Mutating a nanobody against a Sphingomonadaceae thermonuclease family protein

The target was a thermonuclease family protein from Sphingomonadaceae, possibly a single domain of it, and the binder was a 126-residue nanobody. All structures and effects on binding described here were computed, so they are plausible estimates rather than measurements.

Target sequence: MSSCHAIDGDTLRCGEERIRLVGIDAPELPGHCRPGRMCAPGDPYAATSGLSDMVRSTMPIQRYGVDKYGRTIAALEGTQGDLSCAQLRDGNAIYKPQWDDRLHVARTCPGAMKV

Starting nanobody: QVQLQESGGGLVQAGGSLRLSCAASGGTFSIGIMAWFRQAPGKAREFAAGIWWDSGTTDYEDSVKGRFTISRDNAKNTMYLQMNSLKPEDTAVYYCAAVGKDRSYISRDPDYYDYWGKGTQVTVSS

This is the structural model for those sequences.
């Protein structure tokens, strides 16, 4: 997977494909947390910048599915390993088991899932 | 509970087309996602295509993309798979699968789906 850039703390655009990182939820940019939704706490700008800093020019990808918005649910390998795990370790996201297909995050970084 | 019945399978020559149907009944208001899986002899069941029931958003396995089209008719509670440019490698039992509205994405993992049809045989001769 190439030509990726962070859109927010759990979402990337890679060419024409939007990637939603498996198993995590990151803080939303201002105006993007719908009323009544339990949005992840934290600094959305720090979460986005942290993800951006770990993006490589070419990243291994495992695709798990597609959500109702057409985003690919996937795992990506960045400069510090699995991007979902790295965002959890850095405090830039929280664990979301309903998004953790085949327990990818739970199996890859069990110590990072403090939710 | 939700019941799924596939139809439309059969024998077709390579390059031909078939259209599969999956009729859903019994509690259909609870369906969020439906999918087609297929199982070739001696192989694991694999994802072919999936669809969000309400939005119509789709996902395709790479080997069928561009040849297969998944669709649905909400009024008839029926999902379809239009299969064009069929190859002998497409020979398999095709299964309809479904899962409720509490799910967040079309998963390619068969264990994600709660409801299954009995399958319909598709045979593509060379």
């Amino acid at each position: 997977m190439s030509s990726c850039h962070a859109i927010d703390g759990d979402t990337l655009r890679c060419g024409e494909e939007r990637i939603r990182l498996v198993g995590i939820d990151a803080p939303e940019l201002p105006g993007h947390c719908r009323p009544g939704r339990m949005c992840a706490p934290g600094d959305p700008y720090a979460a986005t910048s942290g993800l951006s800093d770990m993006v490589r020019s070419t990243m291994p990808i495992q695709r798990y599915g597609v959500d109702k918005y057409g985003r690919t649910i996937a795992a990506l390998e960045g400069t510090q390993g699995d991007l979902s795990c790295a965002q959890l370790r850095d405090g830039n996201a929280i664990y979301k088991p309903q998004w953790d297909d085949r327990l990818h995050v739970a199996r890859t970084c069990p110590g990072a899932m403090k939710v | 509970q939700v019941q799924l019945q596939e139809s439309g399978g059969g024998l077709v020559q390579a390059g031909g087309s078939l259209r599969l149907s999956c009729a859903a009944s019994g509690g259909t208001f609870s369906i969020g996602i439906m999918a087609w899986f297929r199982q070739a002899p001696g192989k694991a069941r694999e994802f072919a295509a999936g669809i969000w029931w309400d939005s119509g958003t789709t996902d395709y396995e790479d080997s069928v993309k561009g040849r297969f089209t998944i669709s649905r008719d909400n009024a008839k509670n029926t999902m379809y798979l239009q299969m064009n440019s069929l190859k002998p490698e497409d020979t398999a039992v095709y299964y309809c699968a479904a899962v409720g509205k509490d799910r967040s994405y079309i998963s390619r993992d068969p264990d994600y789906y709660d409801y299954w049809g009995k399958g319909t045989q598709v045979t593509v001769s060379s």

Residues are numbered sequentially along each chain, not by an antibody scheme. The starting design held on with two loops. In CDR2, Trp52 lay against the target's Asp67 and Lys68 and hydrogen-bonded to the backbone of Val66 and Asp67. The binder's Thr57 bonded to the backbone of Lys68, and its Asp59 rested on Val66.

In CDR3, Ile106 and Arg108 paired backbone to backbone with the target's Val66 and Tyr64, on a strand. The binder's Ser104 touched the target's Trp99, while Tyr105 and Ser107 both hydrogen-bonded to the target's Asp101. The binder's Asp109 formed a salt bridge with the target's Arg102, although it also sat near the negative charge of Asp101.

Each variant was compared with the reference, meaning the best design up to that point. All mutations were in the binder.

1. In the p.Tyr105Ala variant, predicted binding was far weaker than in the starting design. Tyr105 had nestled among the target's Asp67, Ile73, Trp99 and Asp101, with hydrogen bonds to Asp101 that included one to its backbone. With alanine, the nanobody could not be placed reliably. A methyl group offers neither the ring's surface nor its hydroxyl, which suggests that the tyrosine was an anchor.

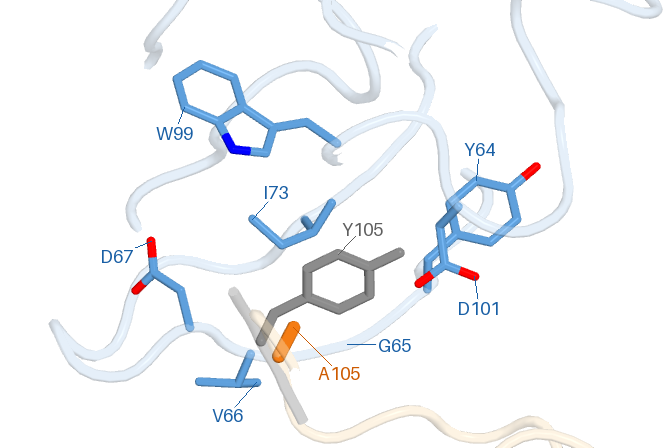
The p.Tyr105Ala site with target Asp67, Ile73, Trp99 and Asp101, showing the old side chain in gray, the new one in orange and target residues in blue. In every panel, a dashed line is a polar contact in that particular model; the text goes by what most predictions agree on, which may be fewer bonds.

2. Grafting p.Ser104Asn/p.Ile106Arg onto the reference loosened its predicted grip. Ser104 had touched the target's Trp99 and Ile106 had paired with Val66, but the variant gave no dependable binding arrangement. A larger polar group beside tryptophan, or a long charged chain at the strand pairing, may have fitted poorly. The two effects could not be separated.

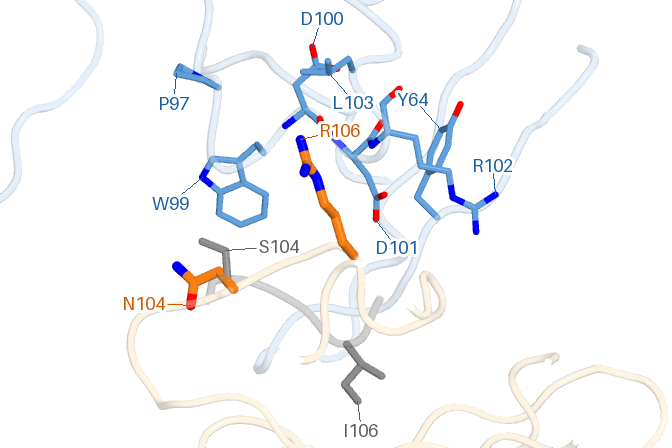
The p.Ser104Asn/p.Ile106Arg variant laid onto the earlier design's pose, with target Tyr64, Trp99, Asp101 and Arg102.

3. In a word, the prediction for p.Ser104Gly was worse. Glycine removed the small side chain that had met the target's Trp99, and the modelled placement became uncertain. It also gives a backbone extra freedom, which may have unsettled the loop right beside the binder's Tyr105.

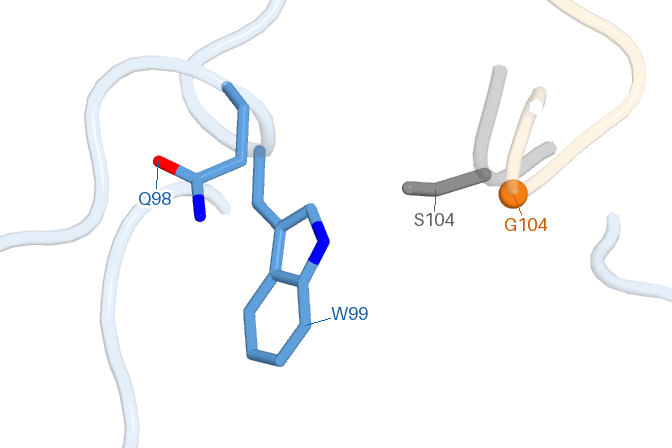
The p.Ser104Gly site beside target Gln98 and Trp99.

4. With p.Thr57Ile, the computed association was stronger than in the reference. Threonine's hydrogen bond to the backbone of the target's Lys68 gave way to isoleucine packing across Lys68, Tyr69 and Gly70. Covering this turn with a nonpolar side chain was apparently worth more than one polar bond, for which water could compete. This variant became the reference.

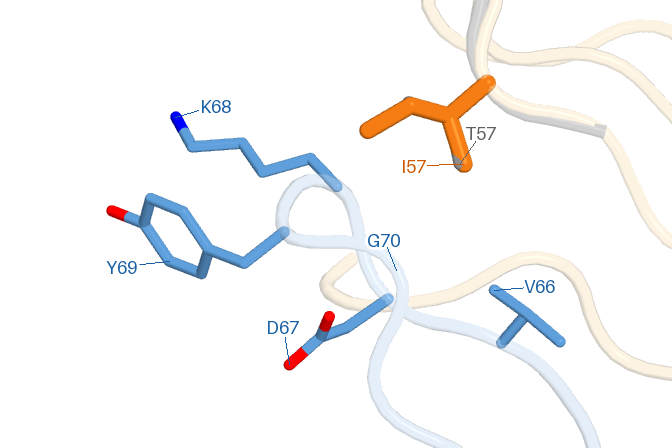
The p.Thr57Ile site beside target Lys68, Tyr69 and Gly70.

5. Adding p.Ile106Leu/p.Ser107Trp/p.Asp109Phe weakened the modelled hold. Leu106 kept the backbone bond to the target's Val66. Trp107 exchanged serine's hydrogen bond to Asp101 for packing on Tyr64, Ile73 and Asp101, and Phe109 lay against Asp101 and Arg102 with no salt bridge. The binder's Tyr105 gained a hydrogen bond to Trp99 but lost one to Asp101, along with its packing there. Aromatic bulk seemed a poor substitute for polar partners on this charged patch, though no single mutation could be blamed.

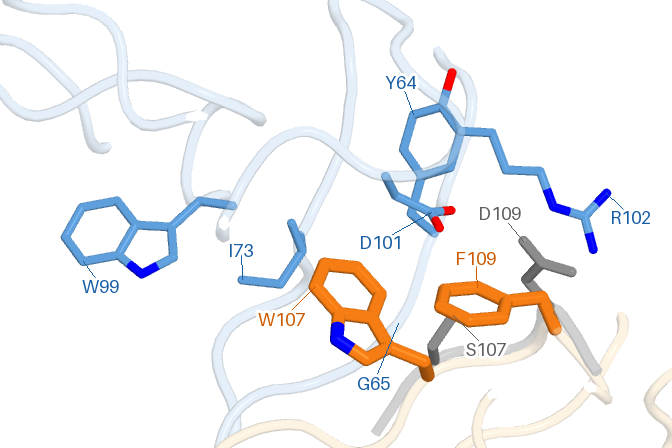
The p.Ser107Trp and p.Asp109Phe sites with target Tyr64, Ile73, Asp101 and Arg102.

6. The predicted verdict on p.Ser55Tyr was much worse. Ser55, in CDR2, had only grazed the target's Lys68, yet tyrosine left the complex without a credible pose. So light a contact hardly explained the loss, and the ring may simply have been too large for the site.

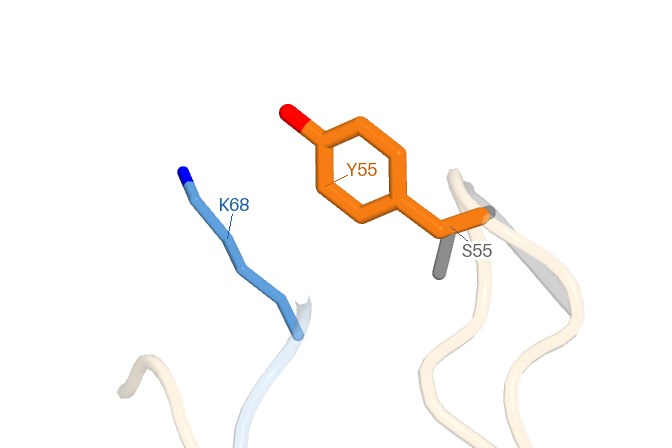
The p.Ser55Tyr variant laid onto the earlier design's pose, with target Lys68.

7. The p.Trp52Asp/p.Ser104Ile/p.Ile106Val variant was expected to bind more strongly than the reference. Asp52 gave up tryptophan's packing and its bonds to the target's backbone, merely brushing Lys68, and the binder's Ile57 lost touch with Tyr69. Val106 preserved the pairing with Val66, while Ile104 reached the target's Gln98 as well as Trp99. Broader nonpolar contact with that short helix might have offset the CDR2 losses, but the credit could not be assigned. All three mutations were carried forward.

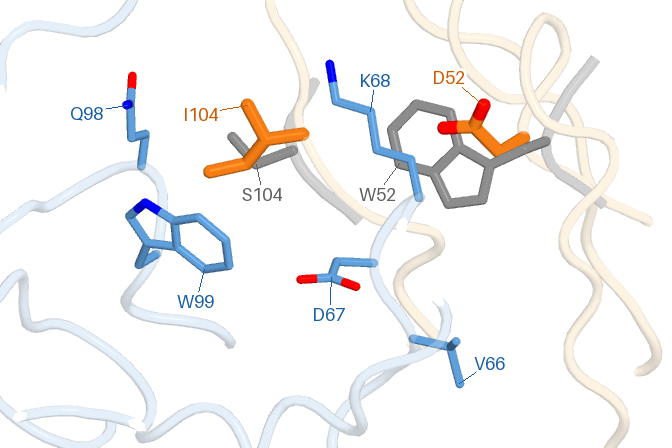
The p.Trp52Asp and p.Ser104Ile sites with target Val66, Asp67, Lys68, Gln98 and Trp99.

8. Introducing p.Val106Ala sharply loosened the predicted grip. Alanine made the same backbone bond to the target's Val66 as valine had, and the binder's Asp109 even regained its salt bridge with Arg102. The contacts did not explain the drop, which was seen in a design carrying Asp52 and Ile104.

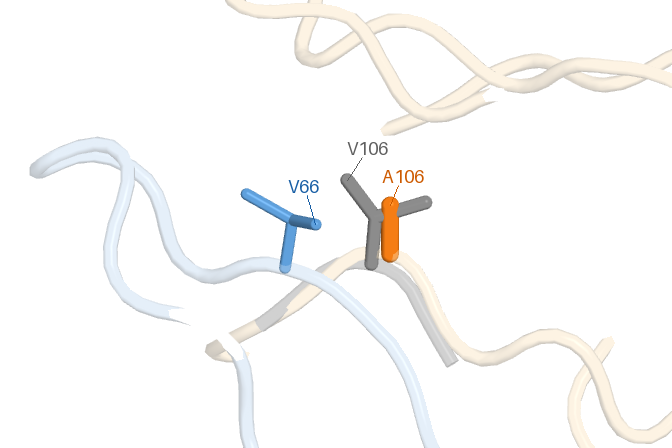
The p.Val106Ala site opposite target Val66.

9. For p.Asp52Glu/p.Ser55Arg, the computed result was far worse. In the reference, Asp52 had skimmed the target's Lys68 and Ser55 had rested against it. With two longer side chains, no trustworthy pose emerged. Crowding, or repulsion between arginine and lysine, was a possible cause, but neither mutation was tested alone.

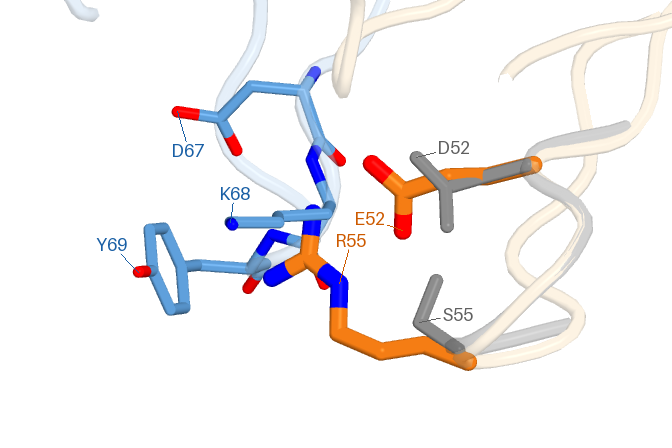
The p.Asp52Glu/p.Ser55Arg variant laid onto the earlier design's pose, with target Asp67, Lys68 and Tyr69.

10. In the p.Ile104Pro variant, modelled binding was stronger than in the reference. Isoleucine had touched the target's Gln98 and Trp99, whereas proline packed on Trp99 alone, so the gain did not come from a wider footprint. Proline sits well against aromatic rings and restricts the backbone, so it may have steadied CDR3, consistent with the poorer showing of flexible glycine here. Pro104 joined the reference.

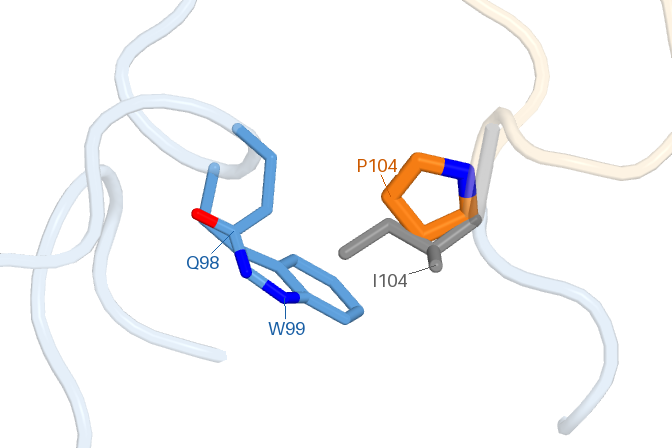
The p.Ile104Pro site beside target Gln98 and Trp99.

11. Placing p.Pro104Ile/p.Ser107Thr on the reference greatly weakened its predicted hold. Ile104 still met the target's Trp99, and Thr107 still bonded to Asp101. The binder gained a salt bridge from Arg103 to Asp101, packing of Arg108 on Arg63, and a bond from Asp109 to the backbone of Arg102. However, its Tyr105 came away from Trp99 and its Ile57 from Gly70. Giving up proline presumably accounted for part of the loss, and threonine's extra methyl may have shifted the loop.

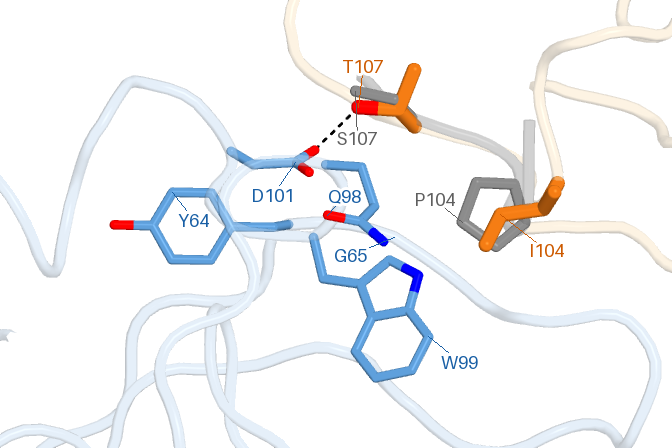
The p.Pro104Ile/p.Ser107Thr sites with target Tyr64, Gln98, Trp99 and Asp101.

12. Summed up briefly, p.Ile57His was predicted to be much worse. Isoleucine had covered the target's Lys68 and Gly70, and histidine touched both of these plus Tyr69. The contacts alone did not account for the result. A flat, polar ring probably suited the turn less well than a branched hydrocarbon.

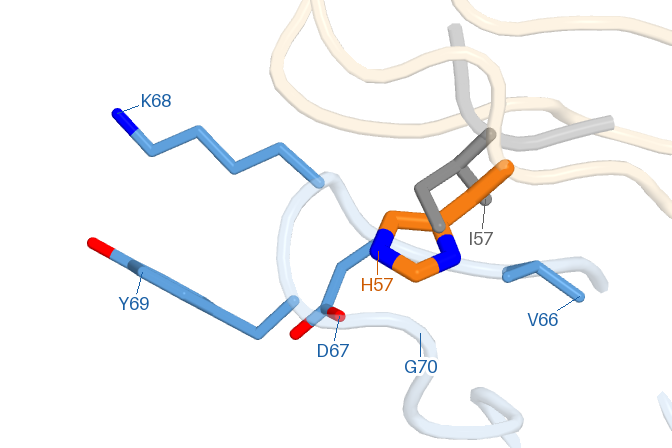
The p.Ile57His site beside target Lys68, Tyr69 and Gly70.

13. With p.Asp52Trp/p.Ser55Val/p.Asp102Ser, binding was computed to be weaker than in the reference. Trp52 recovered its packing on the target's Asp67 and Lys68 and a bond to the backbone of Val66. Val55 touched Lys68 as serine had, and the binder's position 102 made no lasting contact before or after. Meanwhile, the binder's Ile57 lost both Lys68 and Gly70. That displacement may have outweighed the gains, although its source was unclear.

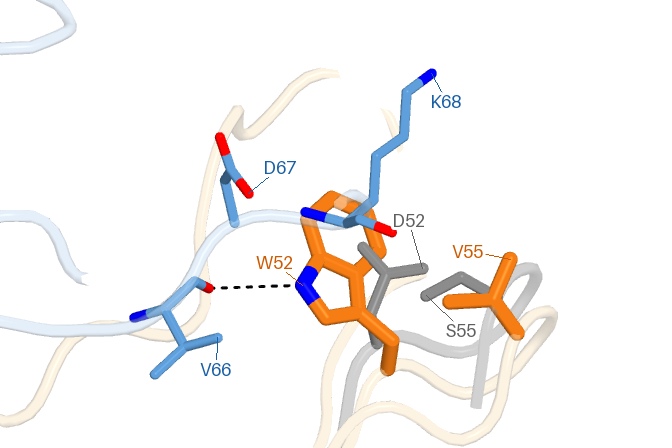
The p.Asp52Trp and p.Ser55Val sites with target Val66, Asp67 and Lys68.

14. Grafting on p.Ser55Thr left the predicted grip about the same. Serine had rested on the target's Lys68, and threonine made only glancing contact. The position seemed to tolerate a second small hydroxyl side chain without gaining from it, and the reference kept serine.

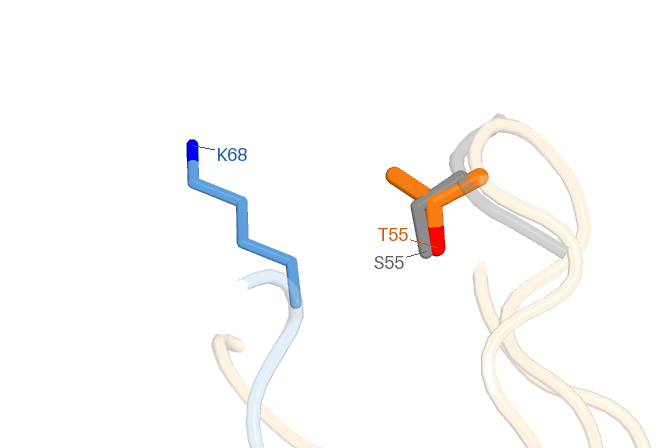
The p.Ser55Thr site beside target Lys68.

15. In a word, the prediction for p.Asp52Trp/p.Val106Ala was better. Where aspartate had scarcely reached the target's Lys68, tryptophan packed on Asp67 and Lys68 and bonded to the backbone of Val66 and Asp67. Ala106 kept the pairing with Val66. The binder's Ile57 regained Tyr69, its Tyr105 bonded to the backbone of Asp101, and its Asp109 bridged to Arg102. Both mutations had appeared in losing variants, so their value seemed to depend on the surrounding residues. Both were kept.

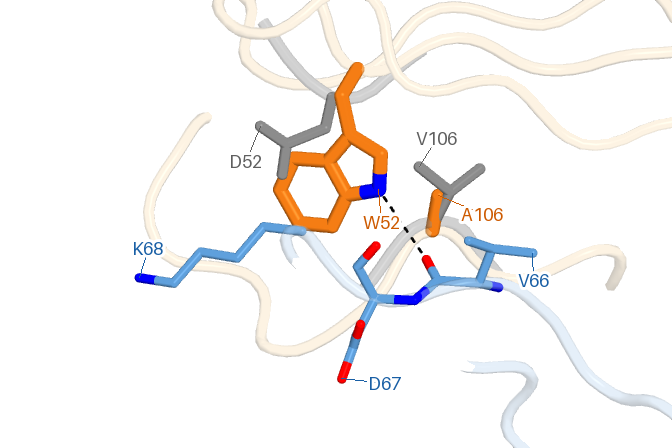
The p.Asp52Trp/p.Val106Ala sites with target Val66, Asp67 and Lys68.

Variant 15 was the best design overall, with a confidently modelled interface and far stronger predicted binding than the start. Its net changes were p.Thr57Ile/p.Ser104Pro/p.Ile106Ala.

Final nanobody: QVQLQESGGGLVQAGGSLRLSCAASGGTFSIGIMAWFRQAPGKAREFAAGIWWDSGITDYEDSVKGRFTISRDNAKNTMYLQMNSLKPEDTAVYYCAAVGKDRPYASRDPDYYDYWGKGTQVTVSS

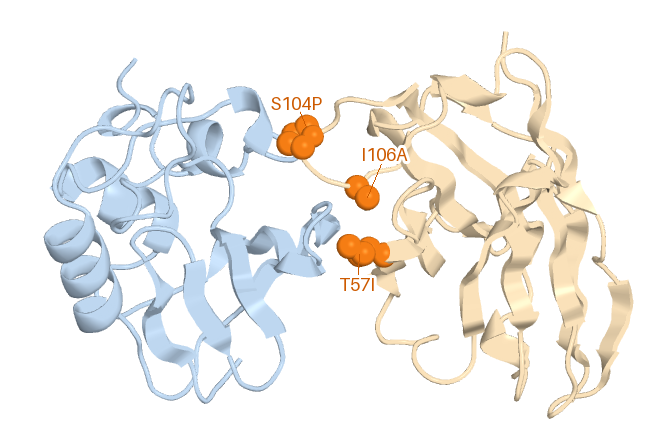
The whole final complex, with the target in pale blue, the binder in pale orange and side chains that differ from the start as orange spheres.

For CDR3, the predictions favored tyrosine at 105, among the target's Asp67, Ile73, Trp99 and Asp101, with proline at 104 against Trp99. The binder's positions 106 and 108 supplied backbone bonds to Val66 and Tyr64. The best designs had a small or branched aliphatic residue at 106, with alanine succeeding only alongside Trp52 and Pro104. They also kept Ser107 and Asp109 as polar partners for the target's Asp101 and Arg102.

For CDR2, the predictions favored isoleucine at 57 over the target's turn from Lys68 to Gly70, and serine or threonine at 55. Tryptophan at 52 gave the fullest contact with Asp67 and Lys68, though one improved design managed without it. The predictions argued against alanine at 105, glycine at 104, histidine at 57 and bulk at 55, and, less directly, against aromatic residues at 107 and 109 together. Extra contacts alone were no guarantee of better predicted binding.